The target is N-dimethylarginine dimethylaminohydrolase from Bacillales.

Target sequence: MIKDQKNKYIVNCKNEYEPLQQVIVAPPDHMKITTIINETQSHYANENIDIQKAMEQHQIFVKTLESNGVNVISLPTNPSLNEQVFSRDIGFTIHDQLFAANMDRAIRKKETAILKKWLDKEQISYTPMPNSSIEGGDVIINNEKVWVGLSQRTEQKAIDHLKNQFPDLDITAIPLREDILHLDCVFNILEGNKALIYRDGIDNNSYQLLKKSYTLIEINEEEQFTMATNVLSIGNKKVISLPENKRVNDKLRELGYHILEVPFSEIIKSGGSFRCCTLPFQRSEKRNTLKRVYKNS

Starting minibinder sequence: MTPEDREKVERMLEQHLRQIEAYLEQEDYIMAIRTARGLYFYAKKYGADEYRVIRRLLEELRRRYREAKARRQ

Computed backbone of the complex, before any changes:
Amino acid sequence: MIKDQKNKYIVNCKNEYEPLQQVIVAPPDHMKITTIINETQSHYANENIDIQKAMEQHQIFVKTLESNGVNVISLPTNPSLNEQVFSRDIGFTIHDQLFAANMDRAIRKKETAILKKWLDKEQISYTPMPNSSIEGGDVIINNEKVWVGLSQRTEQKAIDHLKNQFPDLDITAIPLREDILHLDCVFNILEGNKALIYRDGIDNNSYQLLKKSYTLIEINEEEQFTMATNVLSIGNKKVISLPENKRVNDKLRELGYHILEVPFSEIIKSGGSFRCCTLPFQRSEKRNTLKRVYKNS
Amino acid sequence: MTPEDREKVERMLEQHLRQIEAYLEQEDYIMAIRTARGLYFYAKKYGADEYRVIRRLLEELRRRYREAKARRQ
């Protein structure tokens, strides 16, 4: 039975690895290193990042997504917002609920406003995160299990709020090492039983818990710095990855993954890679028709 | 190392050290540490001996962060 859809967009992400259907990105046309607070430092940061090259690399990434059947929504950009390319941070999707993140840094709160404006225009429901910070880079979901990084950007209070909202999900906080920005910088799930991990980025108790849940593919410190965990699974064992992470890419190929190498050298200078540059809101081509038949019959 | 590579390393050193100073002025120890990590791996990749000095800087930045965090608690 074909669904009676009023909205052309479906919100549904149960995990990190089912076929990606719809994703939100933003181009890096105003990207620069994010610490500059005056004109002189802004000038030097721009000289350190080749914007034209960053735009070309991002276009290759978008074309790779589109050629693999992903519908890509590109948010409008603003010259005063230098981190918009990292669209993962401004939201997250847990099953059929799309959340607007509560950004820790004030300047990034304007990025969520742009997301909300687009969602309102398209009549897509979203859930705000009140009263405490949480960023999408800390939220990793695997069906009934949600791992949430406890970081400088995501507070325990926000995690507790999610636990109250989803009493039937197993939501577990993972404390991060002080210099790790988000959980997806050190951990990423490739399928139901396999994940990438940088062991030294998390505490030992969390590592043991993850080891019980997954066959862990460990990366080293240099690979963590080049964001080897921050690959993007787009379904059917296809994974978008940085060409420079040769050892990890070869290991994944040995395990049966199809690695799509995309140049991303300019964007990674700001400390984010492919997962960081996407906000998925639909995985799986359509809602599970079999489940709906059971519920209605 | 080629003279071109040496020039690139020196430019990166100057730019990143300036950025680390800016982060420290804002008391953003996490970003200062991350910037120093990037510079460490960059210097090491090009065989530039400065990676040893940068490693010591990184250790010092981590120590200062932990001390600052402990004082706030």

All structures and binding effects described here are predicted by computation, not measured in a laboratory.

## Mutant 1: Q26E

Q26E, in helix 1 of the binder, leaves predicted binding essentially unchanged. Q26 hydrogen-bonds to the backbone of target T35, whereas the glutamate keeps no consistent contact, which suggests that this bond contributes little. The starting sequence remains the working design.

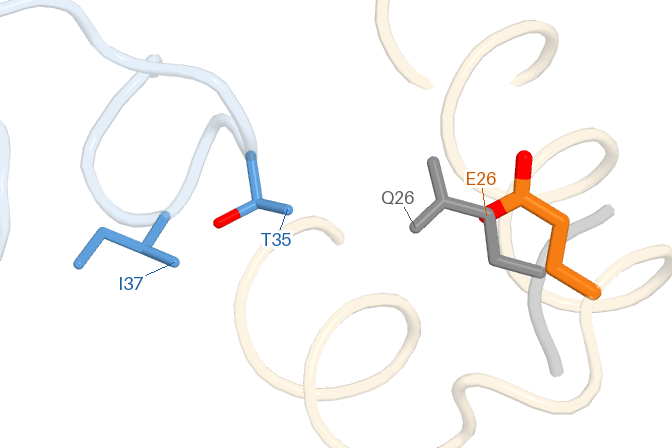
Q26E beside target T35 and I37, with the old side chain in gray, the new one in orange and target residues in blue. Only one of the repeated predictions is pictured each time, with dashes for its possible hydrogen bonds; the discussion ignores those that don't recur across predictions.

## Mutant 2: Q15F

With Q15F in helix 1, predicted binding is reduced. Q15 rests against target N48, while the mutant cannot be placed reliably on the target. A bulky ring may be a poor match for this polar neighbour, and Q15 is retained.

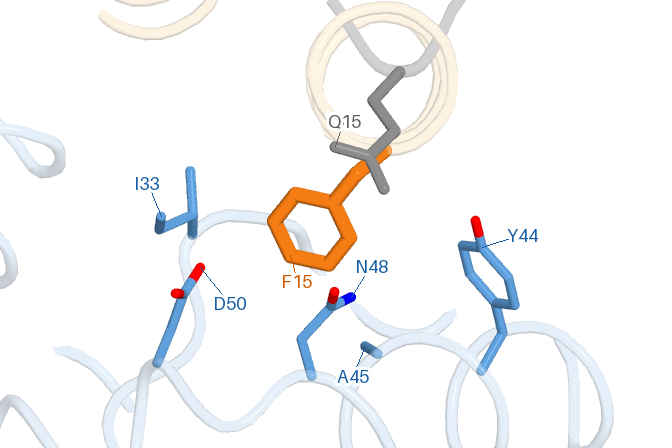
Q15F with target I33, Y44, A45, N48 and D50.

## Mutant 3: R34S

R34S, in helix 2, makes little difference to computed binding. R34 only grazes target D179, F225 and G271, and the serine has no lasting partner. Although the binder shifts, the arginine appears dispensable at this stage. The mutation is not adopted.

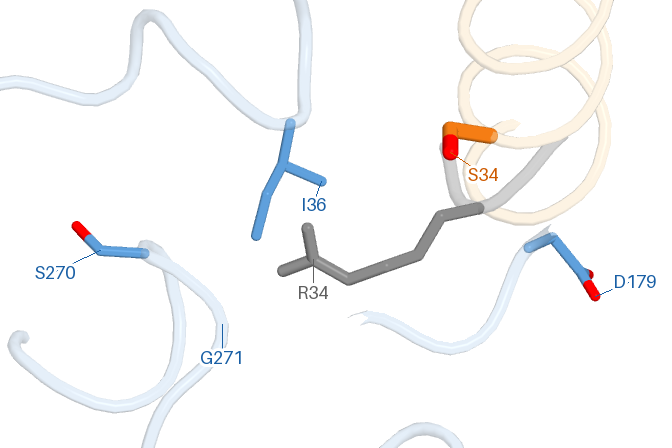
R34S with target I36, D179, S270 and G271.

## Mutant 4: F41R

The F41R mutant is predicted to bind worse. F41, in helix 2, lies against target E221, E222 and F225, and with arginine the binding arrangement becomes uncertain. The nearby glutamates might seem to invite a positive charge, but packing by the aromatic ring probably matters more. F41 stays.

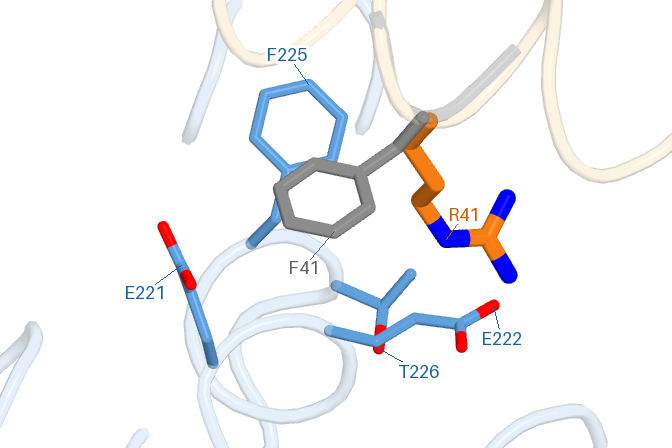
F41R superimposed on the earlier design's pose, with target E221, E222, F225 and T226.

## Mutant 5: G38A

G38A brings a predicted gain. The glycine in helix 2 has only a glancing contact with target F225; the alanine also brushes target I36 and I37 as the binder repositions. These contacts are light, so the gain may instead reflect alanine's stronger preference for a helix, or the altered placement. G38A enters the working design.

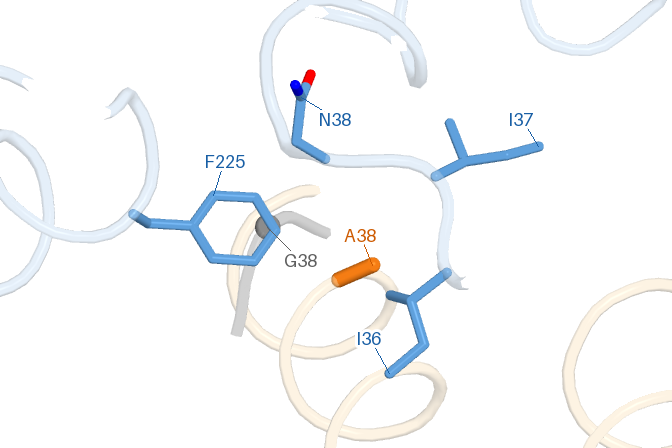
G38A with target I36, I37, N38 and F225.

## Mutant 6: R66P

Computed binding goes down sharply with R66P. R66, in helix 3, forms a salt bridge with target E178, and the mutant has no well-defined bound position. Proline removes the charge and lacks the backbone NH needed for helical hydrogen bonding, so both effects may contribute. The mutation is discarded.

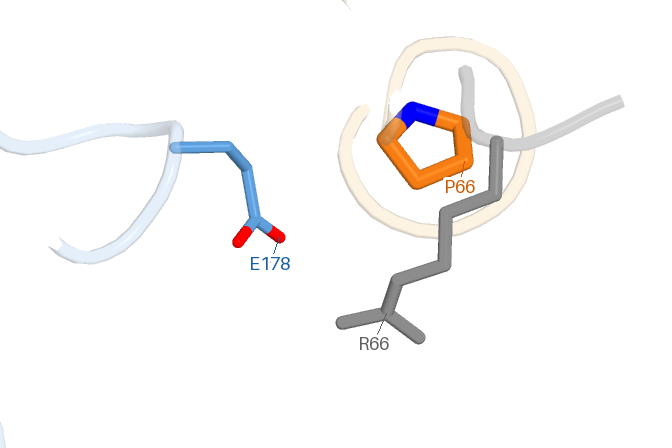
R66P with target E178.

## Mutant 7: R11A and E59D

The modelled interface improves when R11A in helix 1 is combined with E59D in helix 3. Neither position engages the target consistently, before or after. Elsewhere, binder M12 now packs against target N46, and binder Y40 gains a hydrogen bond to target E221. The effect seems indirect and cannot be assigned to either mutation alone. Both are carried forward.

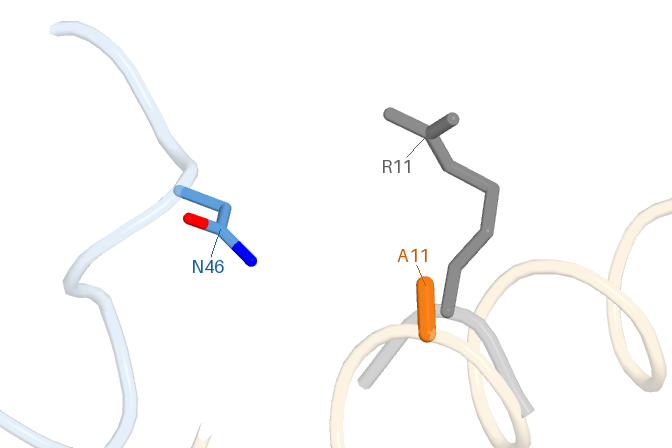
R11A with target N46.

## Mutant 8: A38K

A38K causes a large predicted loss. In the current working design, A38 sits against target E39, S42 and H43, and its backbone hydrogen-bonds to that histidine. Lysine instead forms a salt bridge with target E47 and lies against target F225.

The binder moves, bringing its A22 onto target I37 and its R34 into a hydrogen bond with the backbone of target D179. However, binder M12 and Q15 lose target N46, and binder H16 loses its bond to the backbone of target S42. The long side chain probably cannot fit where alanine does, and so displaces helix 1. A38 is kept.

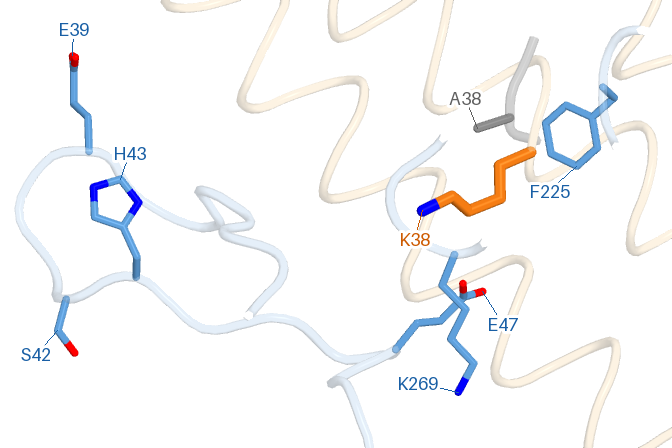
A38K with target E39, S42, H43, E47, F225 and K269.

## Mutant 9: M31Q

Predicted binding is reduced by M31Q in helix 2. Methionine makes a nonpolar contact with target I36 that the more polar glutamine does not maintain. The binder shifts, and its M12, Q15 and H16 again lose contacts with target N46 and S42. M31 may therefore help to position the binder, and it is retained.

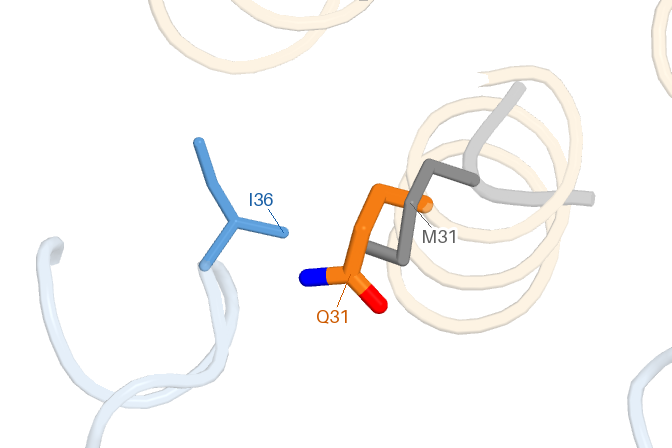
M31Q with target I36.

## Mutant 10: R34I

With R34I, computed binding goes up. By this stage R34 forms a salt bridge with target E39 and a hydrogen bond to the backbone of target I37. Isoleucine gives up both and packs against target E39 and D179. Binder R37 gains packing against target E39, while binder Y40 loses its bond to target E221.

Serine brought no gain here, albeit in an earlier design, which suggests that the benefit comes from compact nonpolar bulk more than from removing arginine. R34I joins the working design.

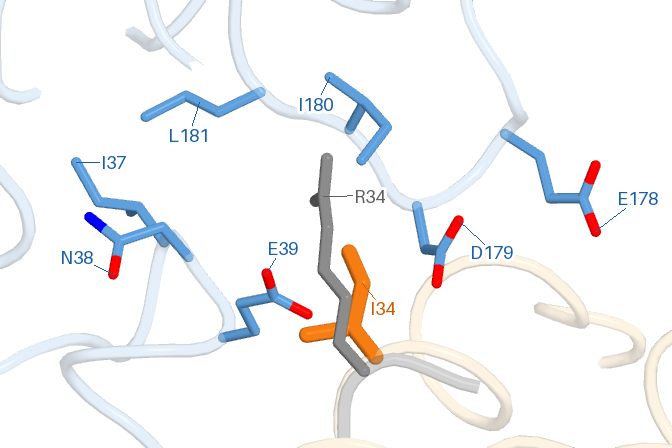
R34I with nearby target residues, including I37, E39 and D179.

## Mutant 11: M31Q and R71A

The mutant carrying M31Q and R71A is predicted to bind much worse. Position 31 only skims target I36 with either side chain, and position 71 in helix 3 has no stable partner in either form. Even so, binder M12 loses target N46, and binder H16 loses its hydrogen bonding to target S42. M31Q was unfavorable alone, but in a different background, so the share due to R71A is unclear. Neither is kept.

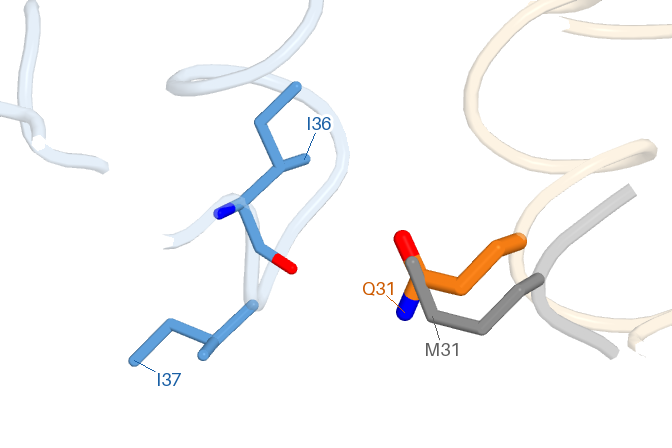
M31Q with target I36 and I37.

## Mutant 12: Y42G

The modelled interface deteriorates with Y42G in helix 2. The tyrosine rests on target H43, which glycine scarcely reaches, and binder M12 loses its contact with target N46. Lost packing and a more flexible helix are both plausible causes. The working design keeps Y42.

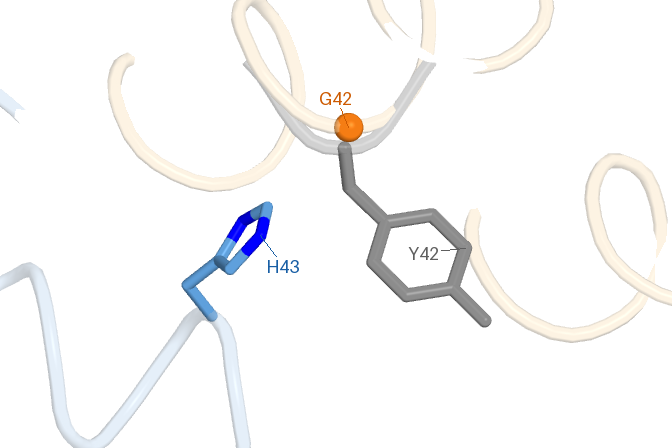
Y42G with target H43.

## Mutant 13: Y51E

Predicted binding is about the same after Y51E in helix 3. Neither side chain holds a contact with the target, consistent with a position outside the interface. A salt bridge appears between binder K45 and target E47 without evident net benefit, and the mutation is not carried forward.

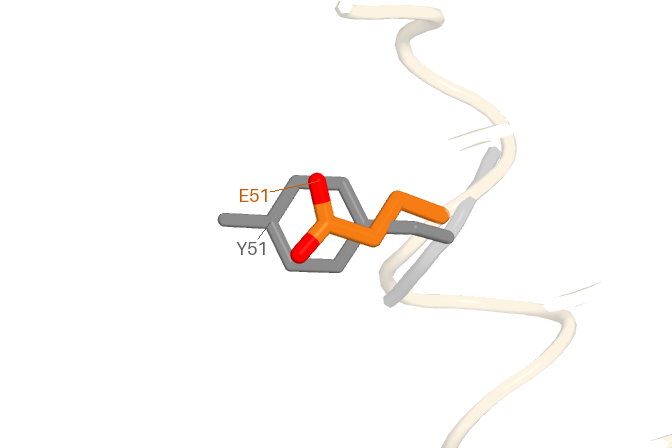
Y51E, with no target residue near enough to be drawn.

## Mutant 14: M31Q and A43V

Pairing M31Q with A43V, both in helix 2, gives a predicted loss. Position 31 remains in marginal contact with target I36, and neither residue at position 43 steadily meets the target. The contacts do not explain the result. The working design stays as it is.

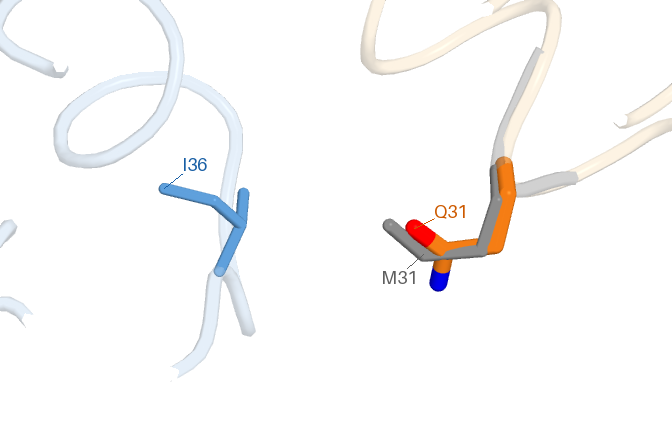
M31Q beside target I36.

## Mutant 15: I33L and Y65W

Computed binding goes down with I33L and Y65W together. In helix 2, I33 lies against target E178 and D179, whereas leucine keeps only E178. In helix 3, both tyrosine and tryptophan rest against target E178. Isoleucine's branching may fit this loop better, but the larger ring could also be responsible. Both mutations are set aside.

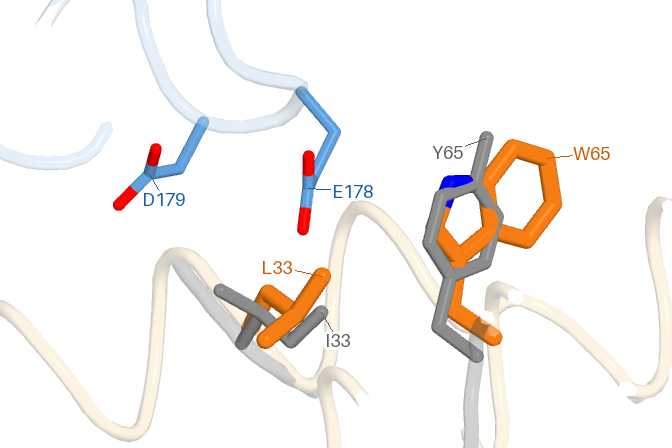
I33L and Y65W with target E178 and D179.

## Mutant 16: Y42W and Y65H

Predicted binding is greatly reduced by Y42W combined with Y65H. Tryptophan only grazes target H43, where tyrosine packed, while histidine at position 65 preserves contact with target E178. Also lost are the packing of binder M12 on target N46, the backbone bond from binder A38 to target H43, and the salt bridge from binder R62 to target E178. Both regions seem disturbed, although the mutations' effects cannot be separated. Neither is adopted.

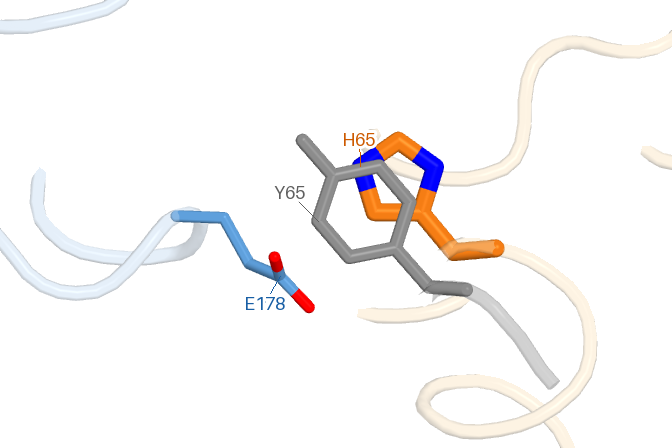
Y65H with target E178.

## The final design and what the predictions favor

The best design is mutant 10, which carries R11A, R34I, G38A and E59D. It is predicted to bind far better than the starting design, and its interface is modelled with confidence.

Final sequence: MTPEDREKVEAMLEQHLRQIEAYLEQEDYIMAIITARALYFYAKKYGADEYRVIRRLLDELRRRYREAKARRQ

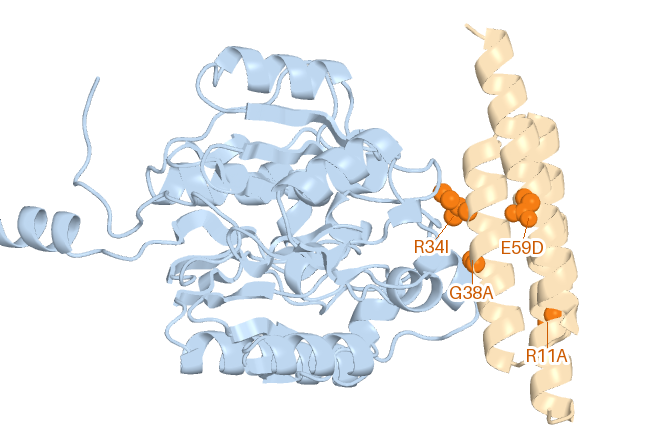
The final complex, with the target in pale blue, the binder in pale orange and the side chains that differ from the start as orange spheres.

The predictions favor close packing along binder helix 2. I30 meets target Q152, while I33 and I34 cover target E39, E178 and D179 between them. Position 34 shows that a nonpolar side chain can suit acidic neighbours, probably by packing against their carbon atoms. Alanine is preferred at position 38, beside target S42 and H43, over both glycine and lysine. Aromatic rings are favored at F41, against target E221, E222 and F225, and at Y42, against target H43.

Around this core, basic binder residues complement the acidic target surface. R37 pairs with target E39 and D179, K44 with target E222, R55 with target E221, R62 with target E178 and D179, and R66 with target E178, on which binder Y65 also rests. Most of these salt bridges are not tested by mutation. In helix 1, M12 and Q15 meet target N46 and H16 hydrogen-bonds to target S42, and losing contacts here repeatedly accompanies reduced predicted binding.

The predictions disfavor proline at binder position 66, glycine at 42, phenylalanine at 15 and every mutant with glutamine at 31. They also argue against placing a positive charge at 38 or 41 merely because acidic residues are near. Even the seemingly conservative pairs I33L with Y65W and Y42W with Y65H give predicted losses, which suggests that side-chain shape matters at this site alongside charge.